Student: The target is a Paenibacillus site-specific integrase, possibly just one domain: MNYIQGFEAYLRSKDRSENTVSCYIRDVLQFIAWYRGKTEYGLDKWIELDGVEYKKVLQSTNQAILTINRKIASINVFSQWMHQQGYIKEEIHIEAVRNKVVRQYRVVRSRSFCR

The starting antibody Fv, numbered sequentially along each chain, is: VH: EVQLQQSGPELVKPGASVKMSCKASGYTFTSYSMHWVKQKPGQGLEWIGYIGTRRGKTKYNEKFKGKATLTSDKSSSTAYMELSSLTSEDSAVYYCARNDTFDYWGQGTLVTVSA VL: DIVMTQSPATLSVTPGDRVSLSCRASQSILANLHWYRQKSHESPRLLIKYADELESGIPSRFSGSGSGSDFTLSINSVEPEDVGVYYCQNSNFDTSTFGSGTKLEIK

Modelled complex:
Amino acid sequence: MNYIQGFEAYLRSKDRSENTVSCYIRDVLQFIAWYRGKTEYGLDKWIELDGVEYKKVLQSTNQAILTINRKIASINVFSQWMHQQGYIKEEIHIEAVRNKVVRQYRVVRSRSFCR
Amino acid sequence: EVQLQQSGPELVKPGASVKMSCKASGYTFTSYSMHWVKQKPGQGLEWIGYIGTRRGKTKYNEKFKGKATLTSDKSSSTAYMELSSLTSEDSAVYYCARNDTFDYWGQGTLVTVSA
Amino acid sequence: DIVMTQSPATLSVTPGDRVSLSCRASQSILANLHWYRQKSHESPRLLIKYADELESGIPSRFSGSGSGSDFTLSINSVEPEDVGVYYCQNSNFDTSTFGSGTKLEIK
């Protein structure tokens, strides 16, 4: 099943900019590659535990928290779309990485920093 | 430190078969697929196929179906490729590479098919 | 099957030059494009994954751009150790295809 082409069409139907679409697609491709390598299953078998484990993988990298949270947001949008299409039984939501040590002026979560 | 250690060079006669190995260390073997790549002397790279190391699921480049057979052994963290019915066209260096991104490569196994 | 076309075939440069290597897919591959460098007598090494993401441990003088069918690898200041053959690769779930390579030489 070619989920990524359908997801791209969905993002474009939502009047998203080209940069935003490209960013979502790059983040989702990375997740799909990880999922295939780990499970050897199709994404129709995607469950909540896989999301939890992918978050741990992202946290083990040397990436900034904002970058990790952007990638998490991309996967959540993809999961929502997969569920809406009936490809998975339940919407998978991955909680963003919290940064409690940053002072209160850091309050607005950007949905994407694709630049 | 991730390492992929391949078996040594092979000098074989036309019509024979050869089986080479790729031993992985420094990571969880069953968490990543293993890919195989051919490179003839002085030429470019050609993808042969992959094996999922957890469940043994394989995918082959159509060109190599019937030529290459991929297997793996979880207990020794080793992937194998067997080439059958060898001809001079099979003389090449053969690499194993980890994951869909080919993020780590073995050192290569030289196969020379000589009458 | 998807054909990956690289140009130029050979690029001769002076250390410090900014260079760009081209990779074109015969049809859209989105961002499913990776770049490798192979030095003489060595295995290939991943440089860029998913068109523009620099692999850990690769110098920041390397960058990638593009999506769809036209992709570029840039080296903003070539160093002597950058000599080698550069390959692009379409990595999709059904098939994987390499370009023919661009040889980078120092004048």
């Amino acid at each position: 099943m070619n989920y990524i082409q359908g997801f791209e069409a969905y993002l474009r139907s939502k009047d998203r900019s080209e940069n935003t679409v490209s960013c979502y697609i790059r983040d989702v491709l990375q997740f799909i590659a990880w999922y295939r390598g780990k499970t050897e299953y199709g994404l129709d078998k995607w469950i909540e535990l896989d999301g939890v484990e992918y978050k741990k993988v992202l946290q083990s990298t040397n990436q900034a928290i904002l970058t990790i949270n952007r990638k998490i947001a991309s996967i959540n949008v993809f999961s929502q779309w997969m569920h809406q299409q009936g490809y998975i039984k339940e919407e998978i939501h991955i909680e963003a990485v919290r940064n409690k040590v940053v002072r209160q002026y850091r309050v607005v979560r950007s949905r994407s920093f694709c630049r | 430190e991730v390492q992929l250690q391949q078996s040594g060079p092979e000098l074989v006669k036309p019509g024979a078969s050869v089986k080479m190995s790729c031993k992985a260390s420094g990571y969880t073997f069953t968490s990543y697929s293993m890919h195989w790549v051919k490179q003839k002397p002085g030429q470019g790279l050609e993808w042969i196929g992959y094996i999922g190391t957890r469940r043994g699921k394989t995918k082959y480049n159509e060109k190599f179906k019937g030529k290459a057979t991929l297997t793996s052994d979880k207990s020794s963290s080793t992937a194998y490729m067997e080439l059958s019915s060898l001809t001079s066209e099979d003389s090449a260096v053969y690499y194993c590479a980890r994951n869909d991104t080919f993020d780590y490569w073995g050192q290569g196994t030289l196969v020379t098919v000589s009458a | 099957d998807i054909v990956m076309t690289q140009s130029p075939a050979t690029l001769s440069v002076t250390p410090g030059d900014r260079v760009s290597l081209s990779c074109r897919a015969s049809q859209s591959i989105l961002a499913n494009l990776h770049w490798y460098r192979q030095k003489s007598h060595e295995s290939p090494r991943l440089l860029i994954k998913y068109a523009d993401e620099l692999e850990s441990g690769i110098p920041s003088r390397f960058s990638g751009s593009g999506s769809g069918s036209d992709f570029t690898l840039s080296i903003n200041s070539v160093e002597p150790e950058d000599v080698g053959v550069y390959y692009c690769q379409n990595s999709n779930f059904d098939t994987s295809t390499f370009g023919s390579g661009t040889k980078l030489e120092i004048k």

How does it sit?

Tutor: The light chain lies against a helical face, touching target I4, I25, R26, L29 and Q30. Heavy-chain CDR-H3 meets target A33 and R36, while CDR-H2 hydrogen-bonds to the target's loop at E40. All structures and binding effects here are computed, from a model's judgment of the interface, rather than measured.

Student: The first step is light-chain L30I, in CDR-L1, where leucine rests against target I4 and I25. What happens?

Tutor: Computed binding is essentially unchanged, so leucine stays. Isoleucine keeps those contacts and adds target L29, while others fade, including the salt bridge from heavy-chain D100 to target R36. Either aliphatic side chain seems to suit this hydrophobic patch.

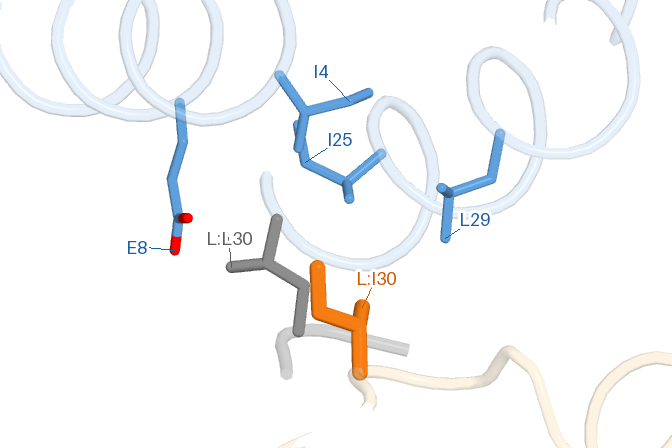
Light-chain L30I near target I4, I25 and L29, with the old side chain gray, the new one orange and target residues blue. Dashes in these pictures mark polar contacts in a single prediction; the description keeps to bonds found in a majority of the models.

Student: What about heavy-chain T53R, in CDR-H2? Threonine only grazes target E40.

Tutor: It ranks far worse, and the model cannot place the antibody reliably. A long, charged side chain may not fit so close to the target's loop.

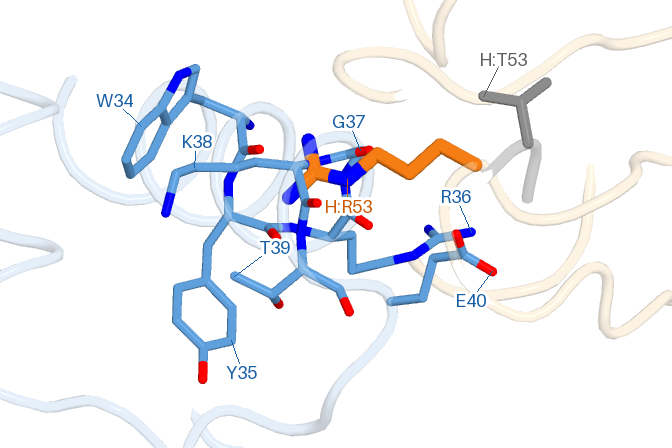
Heavy-chain T53R, overlaid on the earlier pose, near target K38, T39 and E40.

Student: And heavy-chain T53I, replacing that same threonine beside target E40?

Tutor: The prediction comes out about level, so threonine stays. Isoleucine also just brushes target E40, and the heavy-chain D100 salt bridge again disappears. A compact, beta-branched shape may matter more here than the hydroxyl.

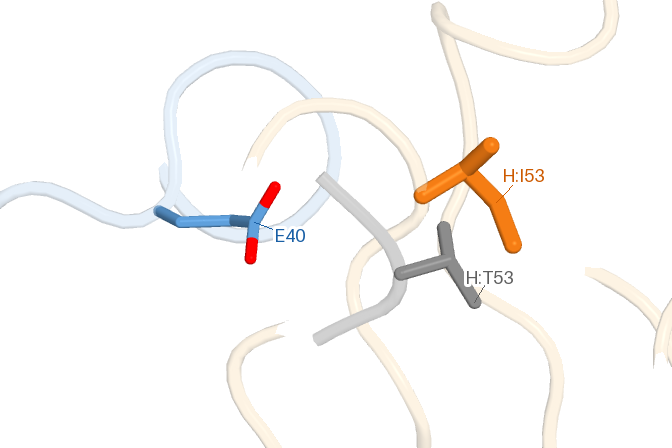
Heavy-chain T53I beside target E40.

Student: Light-chain N92, in CDR-L3, makes glancing contact with target R36. How does N92R fare?

Tutor: The predicted effect is strongly negative, with no dependable docking. Extra bulk and positive charge near the target's arginine could be responsible.

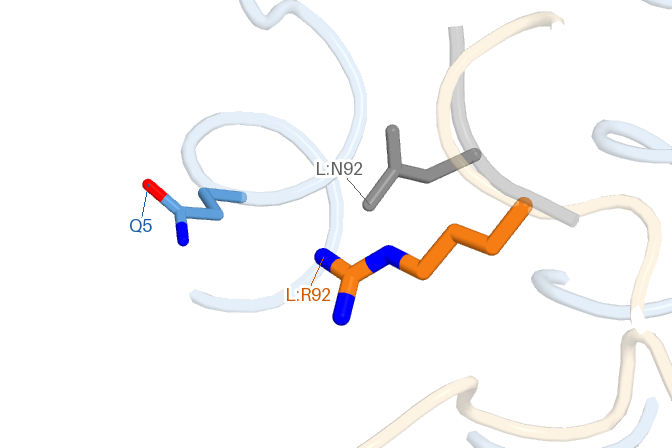
Light-chain N92R with target Q5.

Student: Heavy-chain G52, in CDR-H2, lies at the edge of target E40. What does G52S do?

Tutor: Computed binding drops sharply, and the placement becomes uncertain. Perhaps there is no room for a side chain, or the loop needs a backbone shape that glycine allows.

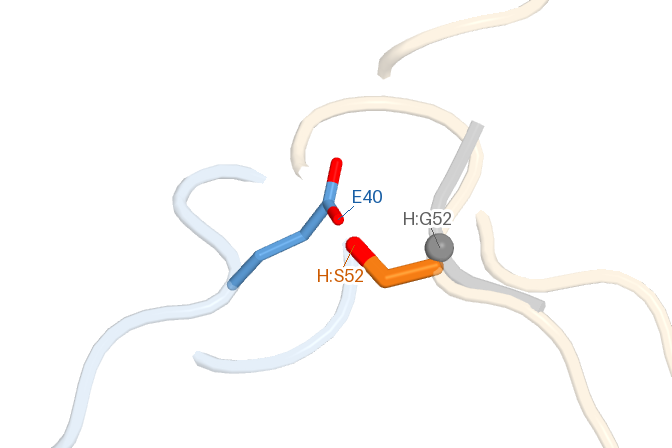
Heavy-chain G52S, overlaid on the earlier pose, beside target E40.

Student: Light-chain Y50, in CDR-L2, lies against target L29 and Q30. What about Y50R?

Tutor: It comes out far behind in the prediction, with no settled arrangement. The swap likely gives up a flat packing surface while bringing positive charge near target R26.

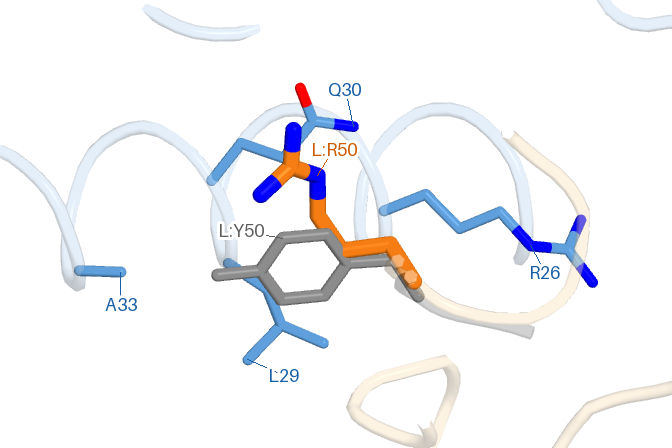
Light-chain Y50R, overlaid on the earlier pose, near target R26, L29 and Q30.

Student: Next is heavy-chain T53Y + K57H. The threonine grazes target E40, and the lysine's backbone hydrogen-bonds to it.

Tutor: The pair ranks much worse and yields no trustworthy complex. Crowding by tyrosine would fit the arginine result at that position, but the histidine's share cannot be separated.

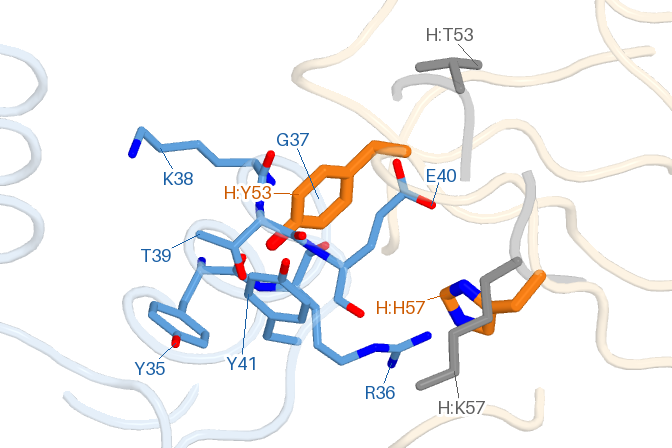
Heavy-chain T53Y + K57H, overlaid on the earlier pose, near target T39, E40 and Y41.

Student: Heavy-chain R55, in CDR-H2, hydrogen-bonds to target T39 and E40 and leans on E40 and Y41. How does R55H do?

Tutor: Computed binding goes down steeply, and the model finds no convincing fit. Histidine is shorter and mostly uncharged, so it probably cannot match arginine's reach along this acidic loop.

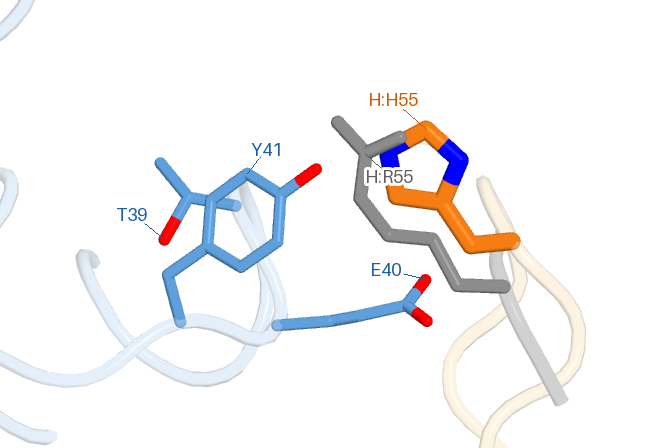
Heavy-chain R55H near target T39, E40 and Y41.

Student: What about heavy-chain G52A + light-chain F93L? The glycine skims target E40, and the phenylalanine, in CDR-L3, contacts target I32 and R36.

Tutor: The predicted effect is heavily negative, leaving the docking unresolved. Losing glycine could suffice, given the serine result, so this says little about leucine alone.

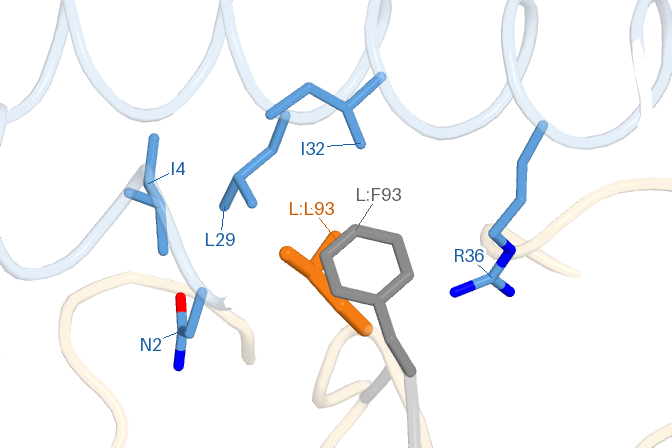
Light-chain F93L near target L29, I32 and R36.

Student: And heavy-chain R55F, replacing the arginine that spans target T39, E40 and Y41?

Tutor: It too ranks far worse, without a reliable placement. An aromatic ring apparently cannot stand in for arginine's length, charge and hydrogen bonding.

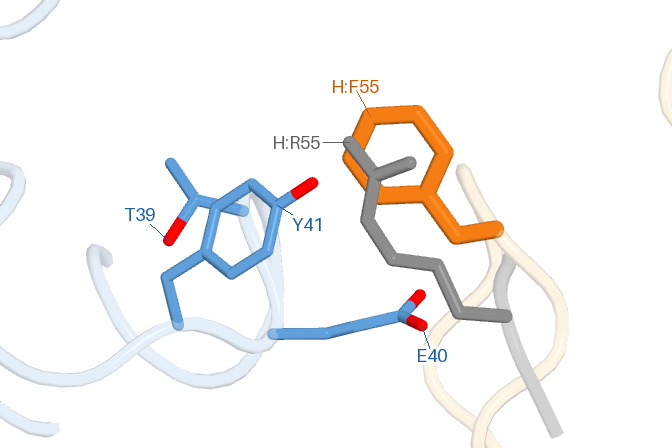
Heavy-chain R55F near target T39, E40 and Y41.

Student: Heavy-chain D100, in CDR-H3, touches target A33 and forms the salt bridge with R36. What does D100F do?

Tutor: Computed binding goes up greatly, and this becomes the working design. Phenylalanine rests on target A33, and the salt bridge is gone. Holding a charge against that small nonpolar residue may have cost more than the bridge repaid.

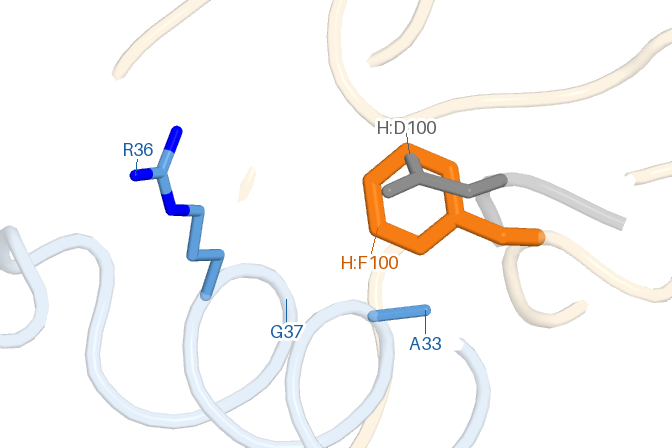
Heavy-chain D100F near target A33, R36 and G37.

Student: How does heavy-chain R55H fare in this background? The arginine contacts target E40 and Y41, with a backbone hydrogen bond to E40.

Tutor: It comes out behind in the prediction, so arginine stays. This time the complex holds together. Histidine keeps the contact and backbone bond with target E40 but loses Y41, supporting the idea that reach matters.

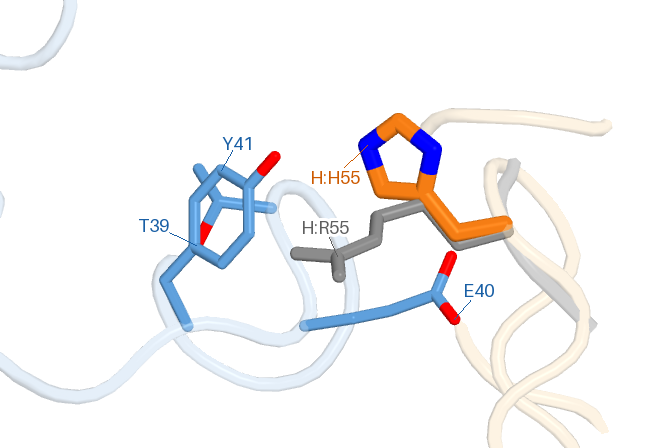
Heavy-chain R55H with target T39, E40 and Y41.

Student: Now heavy-chain F100N, where the ring sits on target A33?

Tutor: It ranks about the same, and phenylalanine is kept. Asparagine scarcely reaches target A33. Elsewhere, heavy-chain K57 comes near the like-charged target R36, and light-chain S56 hydrogen-bonds to target N62. Since a neutral polar residue does as well, the earlier gain probably owes more to removing aspartate's charge than to adding a ring.

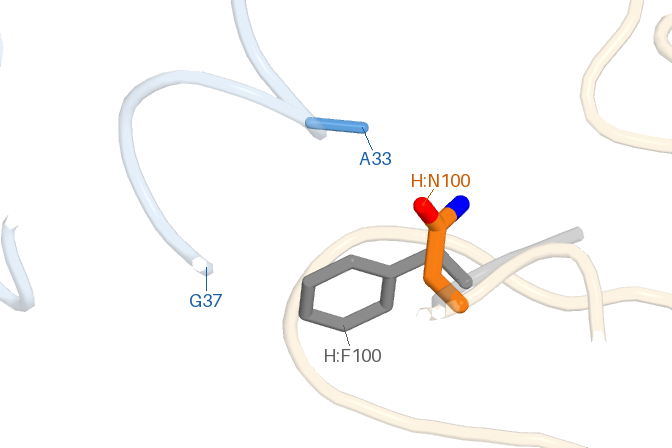
Heavy-chain F100N near target A33 and G37.

Student: Next is heavy-chain S31N + light-chain E53G. The serine, in CDR-H1, brushes target W34 and K38. The glutamate, in CDR-L2, hydrogen-bonds to target Q30 and forms a salt bridge with K71.

Tutor: The predicted effect is roughly neutral, so neither swap is kept. Asparagine settles against target K38, glycine makes no lasting contact, and light-chain F93 gains target L29. Gains and losses may cancel, or both positions may matter little here.

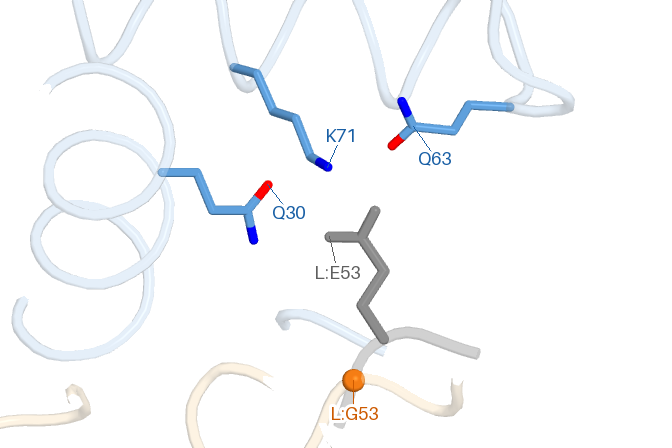
Light-chain E53G near target Q30, Q63 and K71.

Student: Heavy-chain K57 lies against target E40, with hydrogen bonds involving their backbones. What about K57T?

Tutor: It ranks better and joins the working design. Threonine keeps the packing and its own backbone bond, and its hydroxyl appears to bond to the side chain of target E40. A short donor may suit that carboxylate better than a flexible lysine.

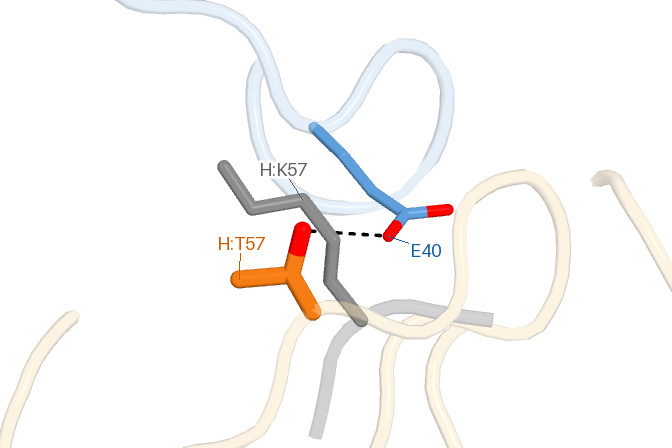
Heavy-chain K57T beside target E40.

Student: What does heavy-chain G52V do, at the glycine just touching target E40?

Tutor: The predicted effect is severely negative, with no credible complex. Like serine, valine may crowd or distort the loop where it meets the target.

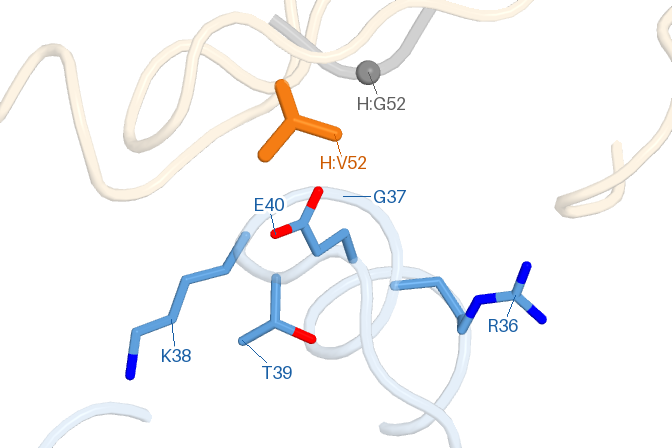
Heavy-chain G52V, overlaid on the earlier pose, near target K38, T39 and E40.

Student: And heavy-chain S31N + light-chain D52V? The serine skims target G37 and K38, while the aspartate, in CDR-L2, lies against target R26 in a salt bridge.

Tutor: The pair comes out ahead in the prediction, and both swaps enter the working design. Asparagine contacts target K38, and valine stays against target R26. Light-chain E53 takes over the salt bridge to R26, despite approaching the like-charged target D27. One acidic partner may be enough for that arginine, but neither swap is tested alone, so the credit stays with the pair.

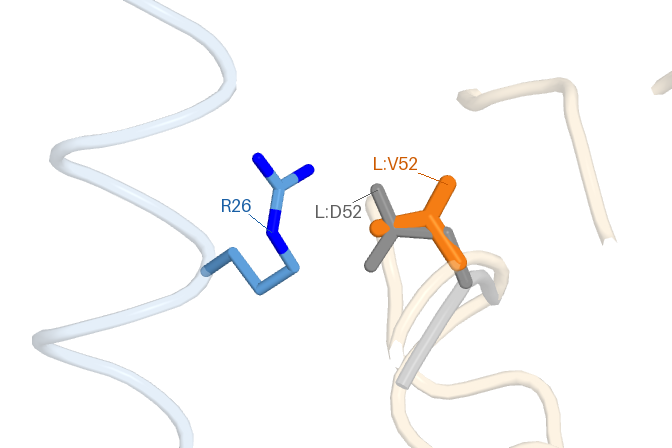
Light-chain D52V beside target R26.

Student: What about heavy-chain N31Y + light-chain E53Q? The asparagine touches target K38. The glutamate sits near target D27, bridges to R26 and K71, and hydrogen-bonds to Q30.

Tutor: Computed binding falls a long way, so both are dropped. Tyrosine still touches target K38, but glutamine keeps only the bond to target Q30. Losing glutamate was tolerated earlier, when light-chain D52 could still pair with target R26. Now neither acid remains, which could explain the fall, though tyrosine may contribute.

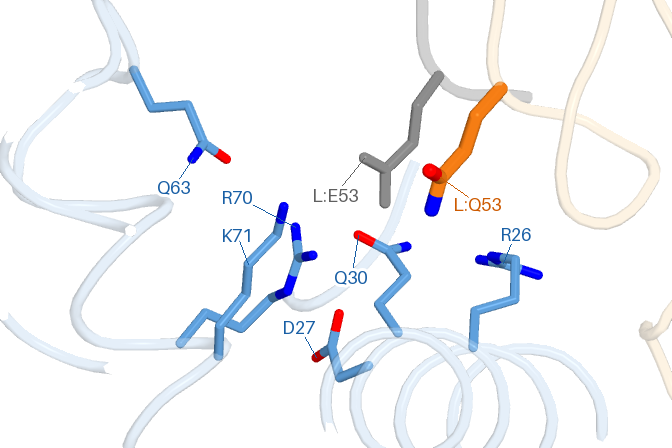
Light-chain E53Q near target R26, D27, Q30 and K71.

Student: Which design is best overall?

Tutor: The one carrying heavy-chain S31N + K57T + D100F and light-chain D52V. It ranks far better than the start, with a confidently predicted interface: VH: EVQLQQSGPELVKPGASVKMSCKASGYTFTNYSMHWVKQKPGQGLEWIGYIGTRRGTTKYNEKFKGKATLTSDKSSSTAYMELSSLTSEDSAVYYCARNFTFDYWGQGTLVTVSA VL: DIVMTQSPATLSVTPGDRVSLSCRASQSILANLHWYRQKSHESPRLLIKYAVELESGIPSRFSGSGSGSDFTLSINSVEPEDVGVYYCQNSNFDTSTFGSGTKLEIK

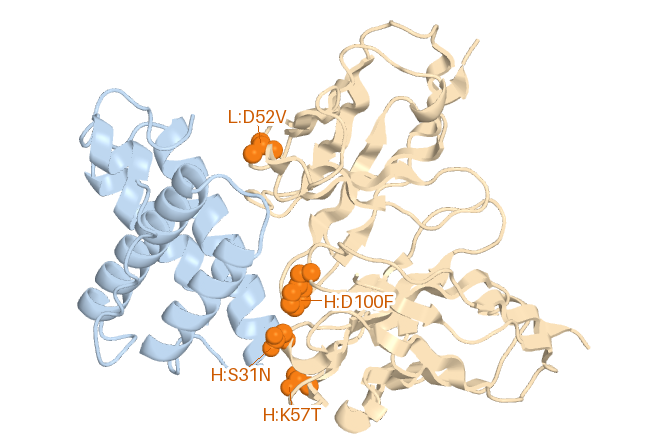
The whole final complex, with the target pale blue, the binder pale orange and side chains that differ from the start as orange spheres.

Student: So what does this target want from a binder?

Tutor: The predictions favor a close fit of CDR-H2 to the target's E40 loop, held by backbone hydrogen bonds from heavy-chain positions 54 to 57. In the heavy chain, that means glycine at 52, a compact residue at 53, arginine at 55 reaching target Y41, and threonine at 57. Against target A33, they favor an uncharged residue at heavy-chain 100, with phenylalanine and asparagine comparable.

Along the helical face, they favor an aliphatic residue at light-chain 30 for target I4 and I25, and tyrosine at light-chain 50 over target L29 and Q30. Target R26 seems to want an acidic partner, supplied by light-chain E53. Light-chain V52 and heavy-chain N31 are favored as a pair.

They argue against any side chain at heavy-chain 52, bulk at 53, rings at 55 and aspartate at 100, and against arginine at light-chain 50 or 92. A salt bridge alone is no reason to keep a residue, since the largest predicted gain gives one up.